Design review: a minibinder against a Verrucomicrobiota ribonuclease

The binder covers a surface of this ribonuclease formed mainly by helices and loops near its C-terminus, where leucine, methionine, phenylalanine and proline side chains lie among charged residues. No experiment stands behind the structures or outcomes given here; all are computed predictions.

Target sequence: MSNPARIVLLADFDREYLGGRSFVLGIDEAGRGALAGPVCAGAVAVSAGLYSSVAALSSLRVLNDSKQLSREARESVYGELEKLKAAGLLDFEAAFAEVAEIEKLNILAATQIAMARAAGALNARLGLNLARAGAAATLFGESPLDISKAQVIIDGREMKKFPYAHMAAVKGDARSLAVAAASVVAKVSRDRLMEALAPKYPRFGFEKHKGYGTAAHLQSLMLFGPTPEHRKSFLKKLRPDEFSGIAEQGTLF

Starting binder sequence: DEEENREILEEMARLFRRGMQEGSREAFRELLALAQENPEVFEEFAREFMELLEEEDEEEEEEEDQ

Predicted complex (target, then binder):
Amino acid sequence: MSNPARIVLLADFDREYLGGRSFVLGIDEAGRGALAGPVCAGAVAVSAGLYSSVAALSSLRVLNDSKQLSREARESVYGELEKLKAAGLLDFEAAFAEVAEIEKLNILAATQIAMARAAGALNARLGLNLARAGAAATLFGESPLDISKAQVIIDGREMKKFPYAHMAAVKGDARSLAVAAASVVAKVSRDRLMEALAPKYPRFGFEKHKGYGTAAHLQSLMLFGPTPEHRKSFLKKLRPDEFSGIAEQGTLF
Amino acid sequence: DEEENREILEEMARLFRRGMQEGSREAFRELLALAQENPEVFEEFAREFMELLEEEDEEEEEEEDQ
Repeated sequence: MSNPARIVLLADFDREYLGGRSFVLGIDEAGRGALAGPVCAGAVAVSAGLYSSVAALSSLRVLNDSKQLSREARESVYGELEKLKAAGLLDFEAAFAEVAEIEKLNILAATQIAMARAAGALNARLGLNLARAGAAATLFGESPLDISKAQVIIDGREMKKFPYAHMAAVKGDARSLAVAAASVVAKVSRDRLMEALAPKYPRFGFEKHKGYGTAAHLQSLMLFGPTPEHRKSFLKKLRPDEFSGIAEQGTLF
Repeated sequence: DEEENREILEEMARLFRRGMQEGSREAFRELLALAQENPEVFEEFAREFMELLEEEDEEEEEEEDQ
């Protein structure tokens, strides 16, 4: 079960970056490492008022264990996010970049497009006036960021082609309430999409592995060949003489 | 034998690339046979493959894994 003190720590991380703003906007993705299907971004704009609500924080206490959440637990947390959205304490959005976009560009660029779509939807819907990337990077928390209604936090490293100013938080889903919530939005939304896709390709097991490269998925590929949902751009990372792990030769571009 | 397993993993990767990129049914057939002969190595191939795909963004964005 989750530790109640941990939800307070997640909230305190976000509160440190509010700076008088109305929201913290957390962003995360799901499906970046999959062999098939779109990549998804989740974005959650958490209101300043949510961090002061004992009831709201209690309803989200399970976020302390987001990496260990079962499917049922993730769906339950998603249901709590919907209730909090209805109460006006947060808003959230999921957005996708399709396989064709991943193939035209690359997975990193497609992920940033999905993130921009999700953040852009919240920016417009909530009137956040998000600061543009680069214009205030060296002045963070001062000039243009002072008129933005939200501090943007993205899981992981800086997203250099993302259009808005943001803070990167390594392992942000374990540190930030908004990013942890965004990770659930991204994961639930992508899982639902892959489950809906599964009947179209019944021999691939998309309802189980969600398009990831499990041994079962690779076996289906060997038996039946790729579908239109399969990404092929990752093959440039697959160099036989550099395959890593036990091989000792590594796998890099 | 660790050296032998490394060679098998490299061959699995080569065959997978040919099957996916060139549409070679023969490559996939060979890969299936190799996987059936070496099930534990194939499980490792799948695991390494997933790790490789998870590393893509970190390498392009790397301040290195700090």

The binder has 66 residues and three helices. Helix 1 lies along target L221, P226 and the stretch from F234 to F243. Helix 2 meets target L221 and M222, while helix 3 runs past target A215 and L218 toward R32 and L108. Each round makes one mutation in the parent, meaning the best design so far, and is judged against it.

Round 1. Variant E55N is predicted to be affinity-lowering. In helix 3, E55 only grazes target K237, and the asparagine finds no steady partner. Binder E56 gains a salt bridge to K237, so the contacts do not readily explain the decline, though reduced negative charge near that lysine may contribute. The parent keeps E55.

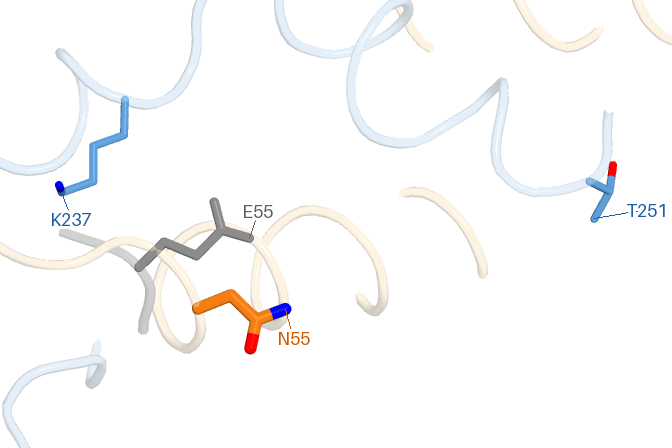
E55N near target K237 and T251, with the old side chain in gray, the new one in orange and target residues in blue. Throughout, dashed lines are the polar contacts of just the one model drawn; a bond that most other predictions lack is treated as absent in the text.

Round 2. D57S: predicted binding deteriorates sharply versus the parent. D57, in helix 3, forms a salt bridge with target R32 and rests against L108, whereas serine merely brushes R32. The binder shifts, and its L53 leaves target G33 and L35. Although binder E61 picks up a bridge to R32, the original charge pair seems important for positioning this helix. D57 stays.

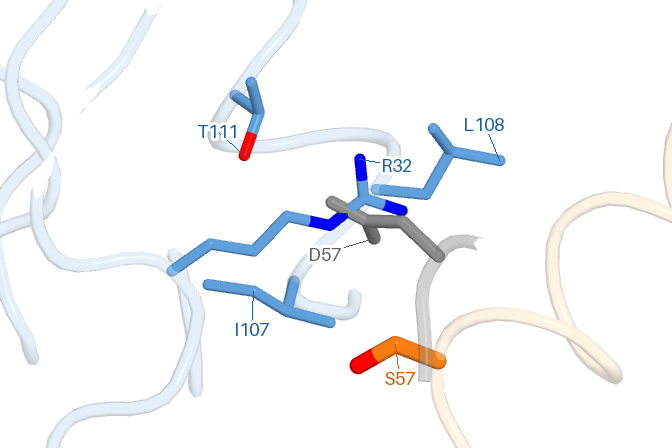
D57S with target R32, I107, L108 and T111.

Round 3. For E2Q, predicted binding to the target shows no clear move either way. E2, at the start of helix 1, sits near the like-charged target E248. Glutamine removes that repulsion but makes no steady contact, and binder L9 loses touch with target F243. The effects may cancel, and the mutation is not adopted.

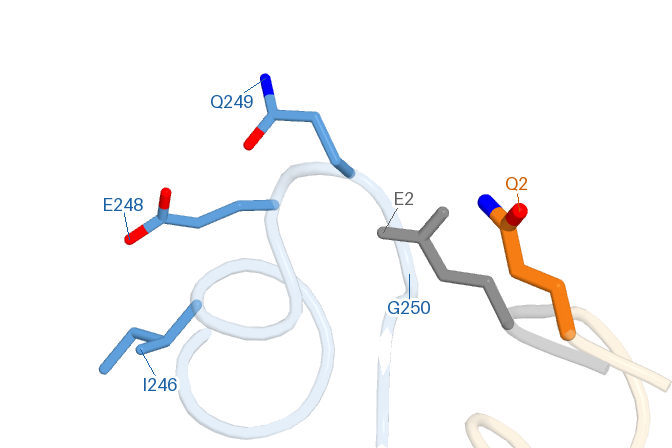
E2Q with target I246, E248, Q249 and G250.

Round 4. Variant M20A is modelled as affinity-lowering. From helix 1, methionine reaches target L221, P226 and L235; alanine reaches only L235. The pose shifts, and binder R17 loses its hydrogen bond to the target L235 backbone. A methyl group is probably too short to span this nonpolar patch, and M20 is retained.

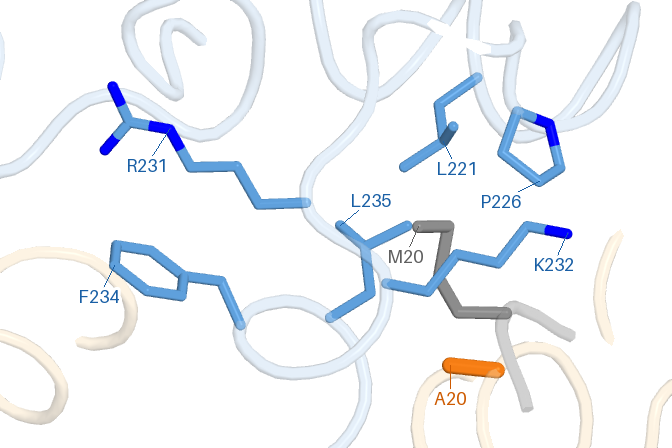
M20A with target L221, P226, R231, K232, F234 and L235.

Round 5. L9F: computed binding falls far below that of the parent. L9 in helix 1 lies against target F243. The phenylalanine variant cannot be placed reliably on the target, so there are no new contacts to interpret. Crowding by the larger ring is only a guess. L9 remains.

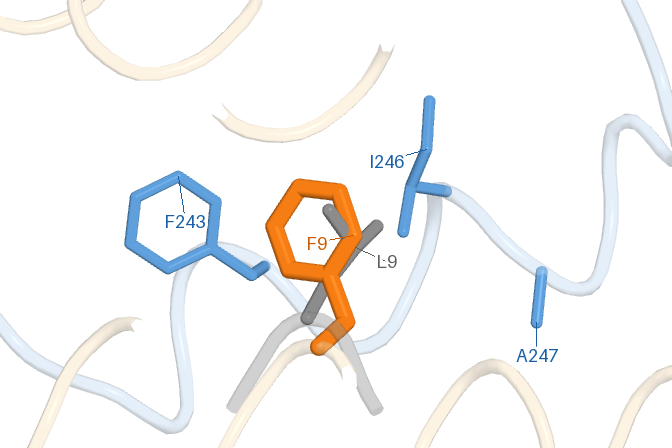
L9F with target F243, I246 and A247.

Round 6. For F45W, the predicted direction of binding is steeply downward. F45 in helix 3 touches both target L218 and F243, while tryptophan keeps only L218. The binder moves, with its L9 losing target F243 and its A13 losing target L238 and P240. The larger indole may displace neighboring helix 1. The parent is unchanged.

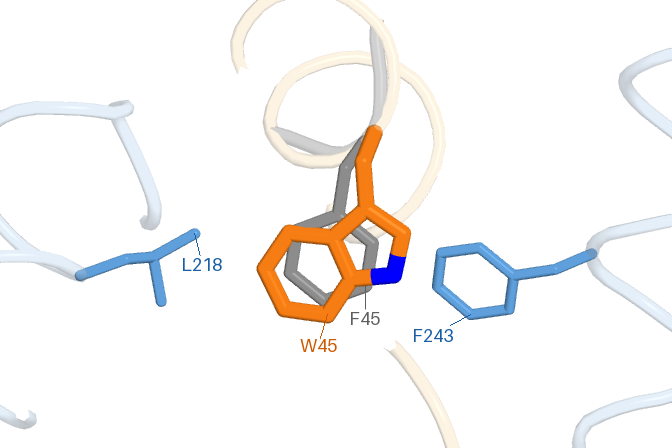
F45W with target L218 and F243.

Round 7. Variant E44I is predicted to lower affinity greatly. E44 in helix 3 has no steady target contact, and isoleucine gains one with target L252. Elsewhere, binder R17 and Q21 lose a hydrogen bond and a packing contact, respectively, with target L235, and binder L53 leaves target G33. New contacts near the target's tail apparently come at the expense of more useful ones. E44 stays.

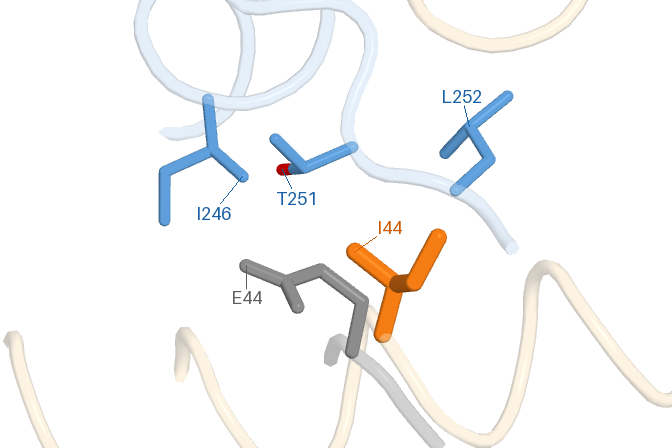
E44I with target I246, T251 and L252.

Round 8. Q21L: predicted binding improves over the parent. Both side chains reach from helix 1 to target L235, but leucine offers a nonpolar surface of similar size in place of a polar amide, plausibly a better match for another leucine. Binder R17 also gains contact with target P240, and binder F45 with target L238. Q21L is carried forward.

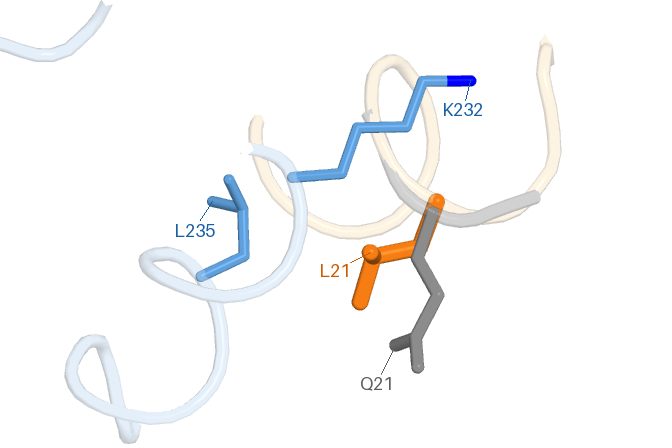
Q21L with target K232 and L235.

Round 9. For M20S, modelled binding moves sharply downward. Methionine's packing with target L221, P226 and L235 gives way to glancing contacts with L235 and K236. The pose shifts, and binder F16 loses target L218 and L221. Like alanine, serine is short, and its hydroxyl probably suits this nonpolar patch poorly. The parent keeps M20.

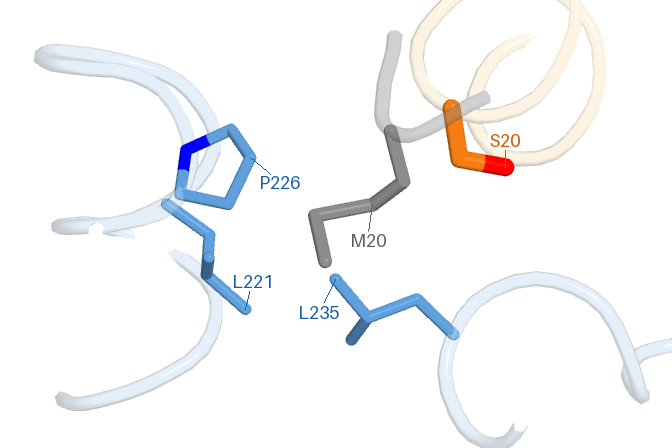
M20S with target L221, P226 and L235.

Round 10. Variant R17D is computed to be strongly affinity-lowering. R17 in helix 1 hydrogen-bonds to the backbone of target L235 and L238 and lies against L238 and P240. Aspartate only skims target R239 in a shifted pose. Short and negatively charged, it cannot donate hydrogen bonds to backbone carbonyls as arginine does, which likely explains the loss. R17 is retained.

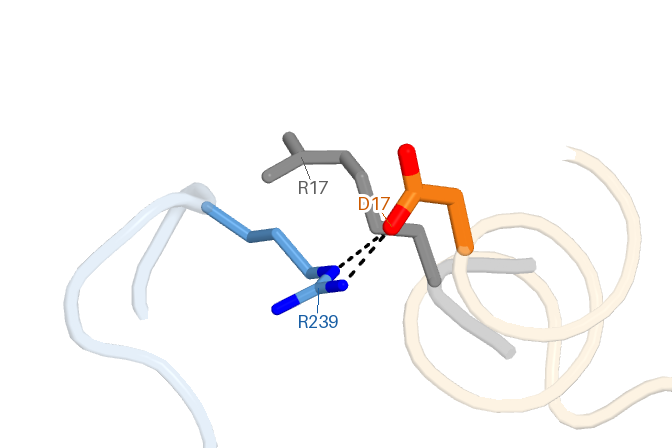
R17D beside target R239, with the old binder laid onto the new pose.

Round 11. L21F: expected binding deteriorates greatly versus the parent. Leucine contacts target L235, whereas phenylalanine lies against K236 instead. The binder shifts, and its F16 and F28 both lose target L221. Hydrophobicity alone appears insufficient here, perhaps because the ring cannot sit where leucine does. L21 stays.

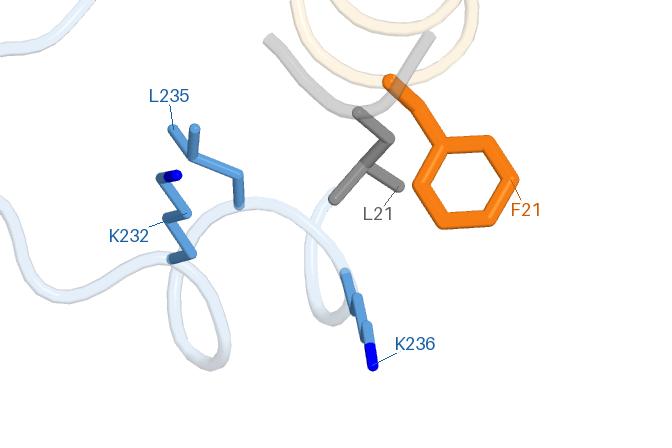
L21F with target K232, L235 and K236.

Round 12. For M20Y, the predicted change in binding is a large drop. Tyrosine keeps target P226 and L235 but exchanges L221 for K232. The pose shifts, and binder A13 and F45 both lose target L238. A rigid ring seems unable to follow the surface as flexible methionine does. The mutation is discarded.

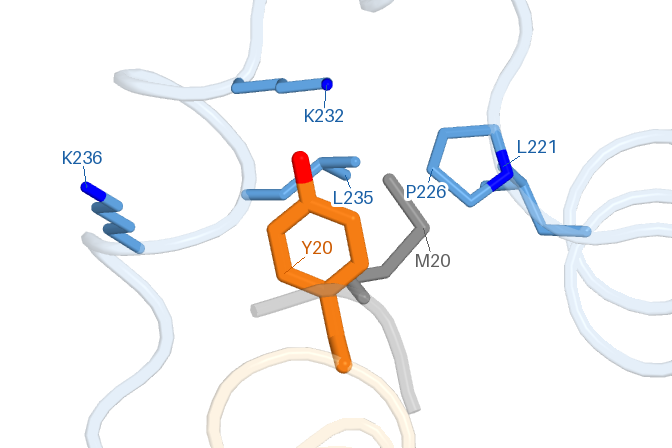
M20Y with target L221, P226, K232, L235 and K236.

Round 13. Variant E48K is predicted to be affinity-enhancing. This helix 3 position rests against target F243 both before and after, so the contacts do not explain the gain. Lysine's longer hydrocarbon stem or positive charge may suit the aromatic ring, or it may ease repulsion within the very acidic binder helix. E48K joins Q21L in the parent.

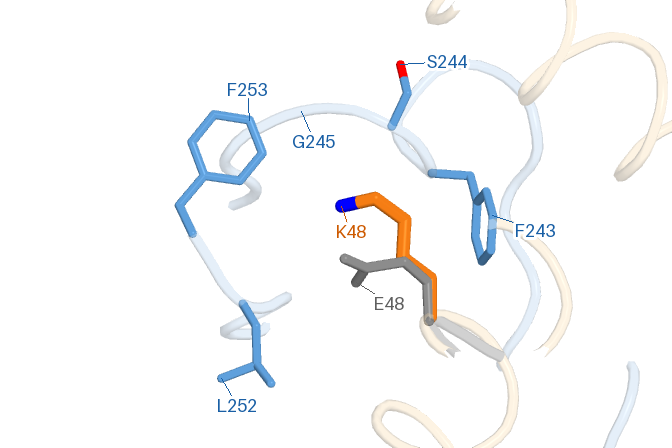
E48K with target F243, S244, G245, L252 and F253.

Round 14. M20Y, now alongside K48: modelled binding deteriorates sharply versus the parent. This time tyrosine keeps all of methionine's partners, target L221, P226 and L235, and adds K232. However, binder R6, A13 and F16 lose target S244, L238 and L221, respectively. The ring's extra reach apparently fails to repay the disturbance along helix 1. M20 remains.

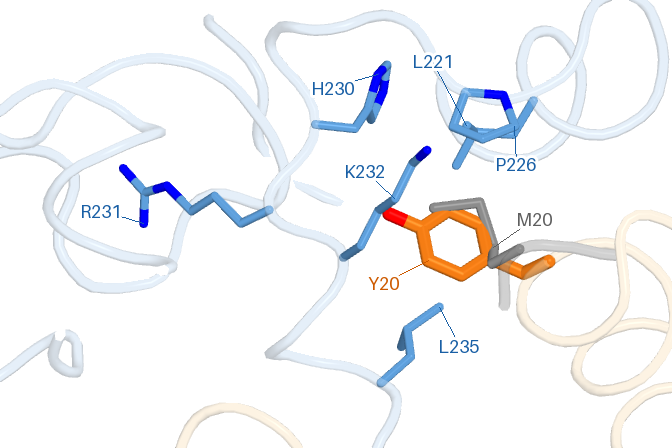
M20Y with target L221, P226, H230, R231, K232 and L235.

Round 15. For L21W, the computed direction of binding is steeply downward. In this parent, leucine touches target K232 and L235. Tryptophan instead lies against target K236 and hydrogen-bonds to its backbone. The binder shifts, its R17 loses the bond to target L235, and its F16 loses target L221 and L235. As with phenylalanine, excess bulk is the likely cause. L21 is kept.

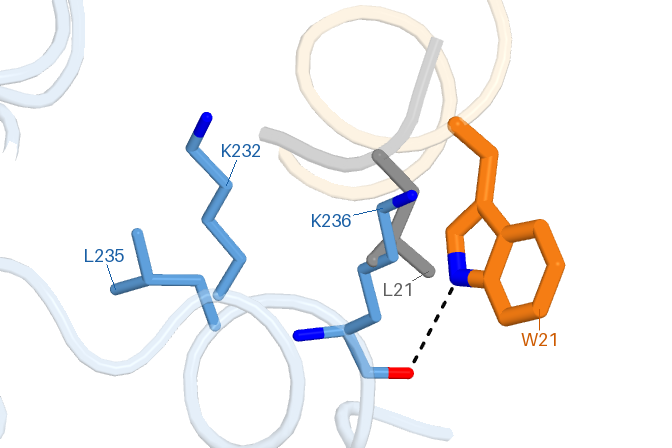
L21W with target K232, L235 and K236.

Round 16. Variant F28V is expected to lower affinity greatly. F28 in helix 2 spans target L221 and M222, while valine reaches only M222. The pose shifts, and binder F16 again loses target L221 and L235. Valine's shorter reach and weaker preference for helices could both contribute. The parent keeps F28.

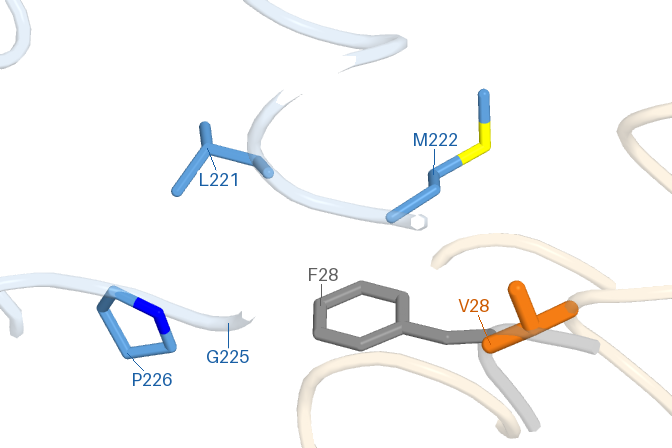
F28V with target L221, M222, G225 and P226.

Round 17. E10I: predicted binding holds about steady versus the parent. E10 in helix 1 contacts target P240 and S244, with a hydrogen bond to the latter. Isoleucine keeps both contacts without the bond, suggesting that the bond is worth little or that nonpolar packing offsets it. The mutation is not carried forward.

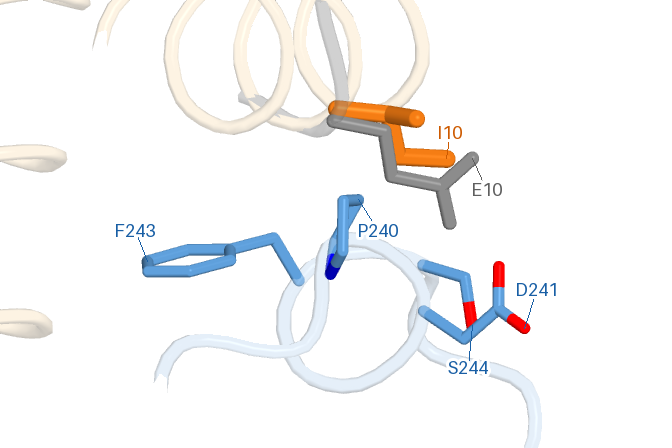
E10I with target P240, D241, F243 and S244.

Round 18. For F16L, the predicted direction of binding is upward. F16 in helix 1 touches target L218, L221, L235 and L238, and leucine keeps only L235. Binder F28 also loses target L221. In exchange, binder R17 gains a hydrogen bond to the target K236 backbone, and binder M20 and L21 reach target K232 and K236, respectively. The smaller side chain may let its neighbors settle more favorably. F16L is adopted.

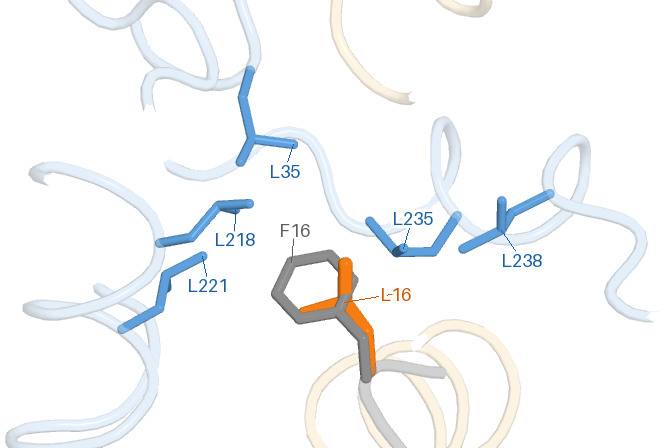
F16L with target L35, L218, L221, L235 and L238.

The best design overall combines F16L, Q21L and E48K. It is predicted to bind far better than the starting binder, and its interface is modelled with confidence.

Final binder sequence: DEEENREILEEMARLLRRGMLEGSREAFRELLALAQENPEVFEEFARKFMELLEEEDEEEEEEEDQ

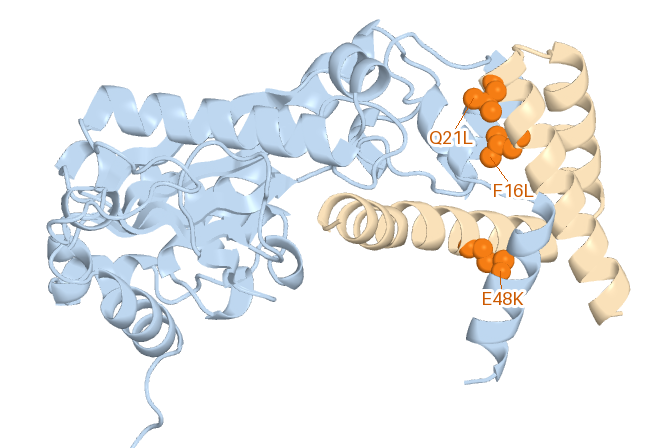
The whole final complex, with the target in pale blue, the binder in pale orange and the side chains changed by F16L, Q21L and E48K as orange spheres.

The predictions favor a binder that surrounds target L235 with medium-sized, nonaromatic, nonpolar side chains. On helix 1, that means leucine at 16 and 21, with methionine at 20 extending to target L221 and P226. Aromatic residues fare worse at all three positions, as do alanine and serine at 20. Elsewhere the preferred size varies: binder F28 beside target M222 outperforms valine, while around target F243, binder L9 and F45 outperform larger replacements and lysine is preferred to glutamate at 48.

The favored polar contacts come from binder R17, which donates hydrogen bonds to the backbone of target L235, K236 and L238, and binder D57, which pairs with target R32. Binder positions 2 and 10 tolerate the changes tried, but E44 and E55 are better retained despite having little direct contact. Above all, the predictions argue against adding bulk or hydrophobicity merely to gain a contact when doing so disturbs helix 1 along target L235 to F243.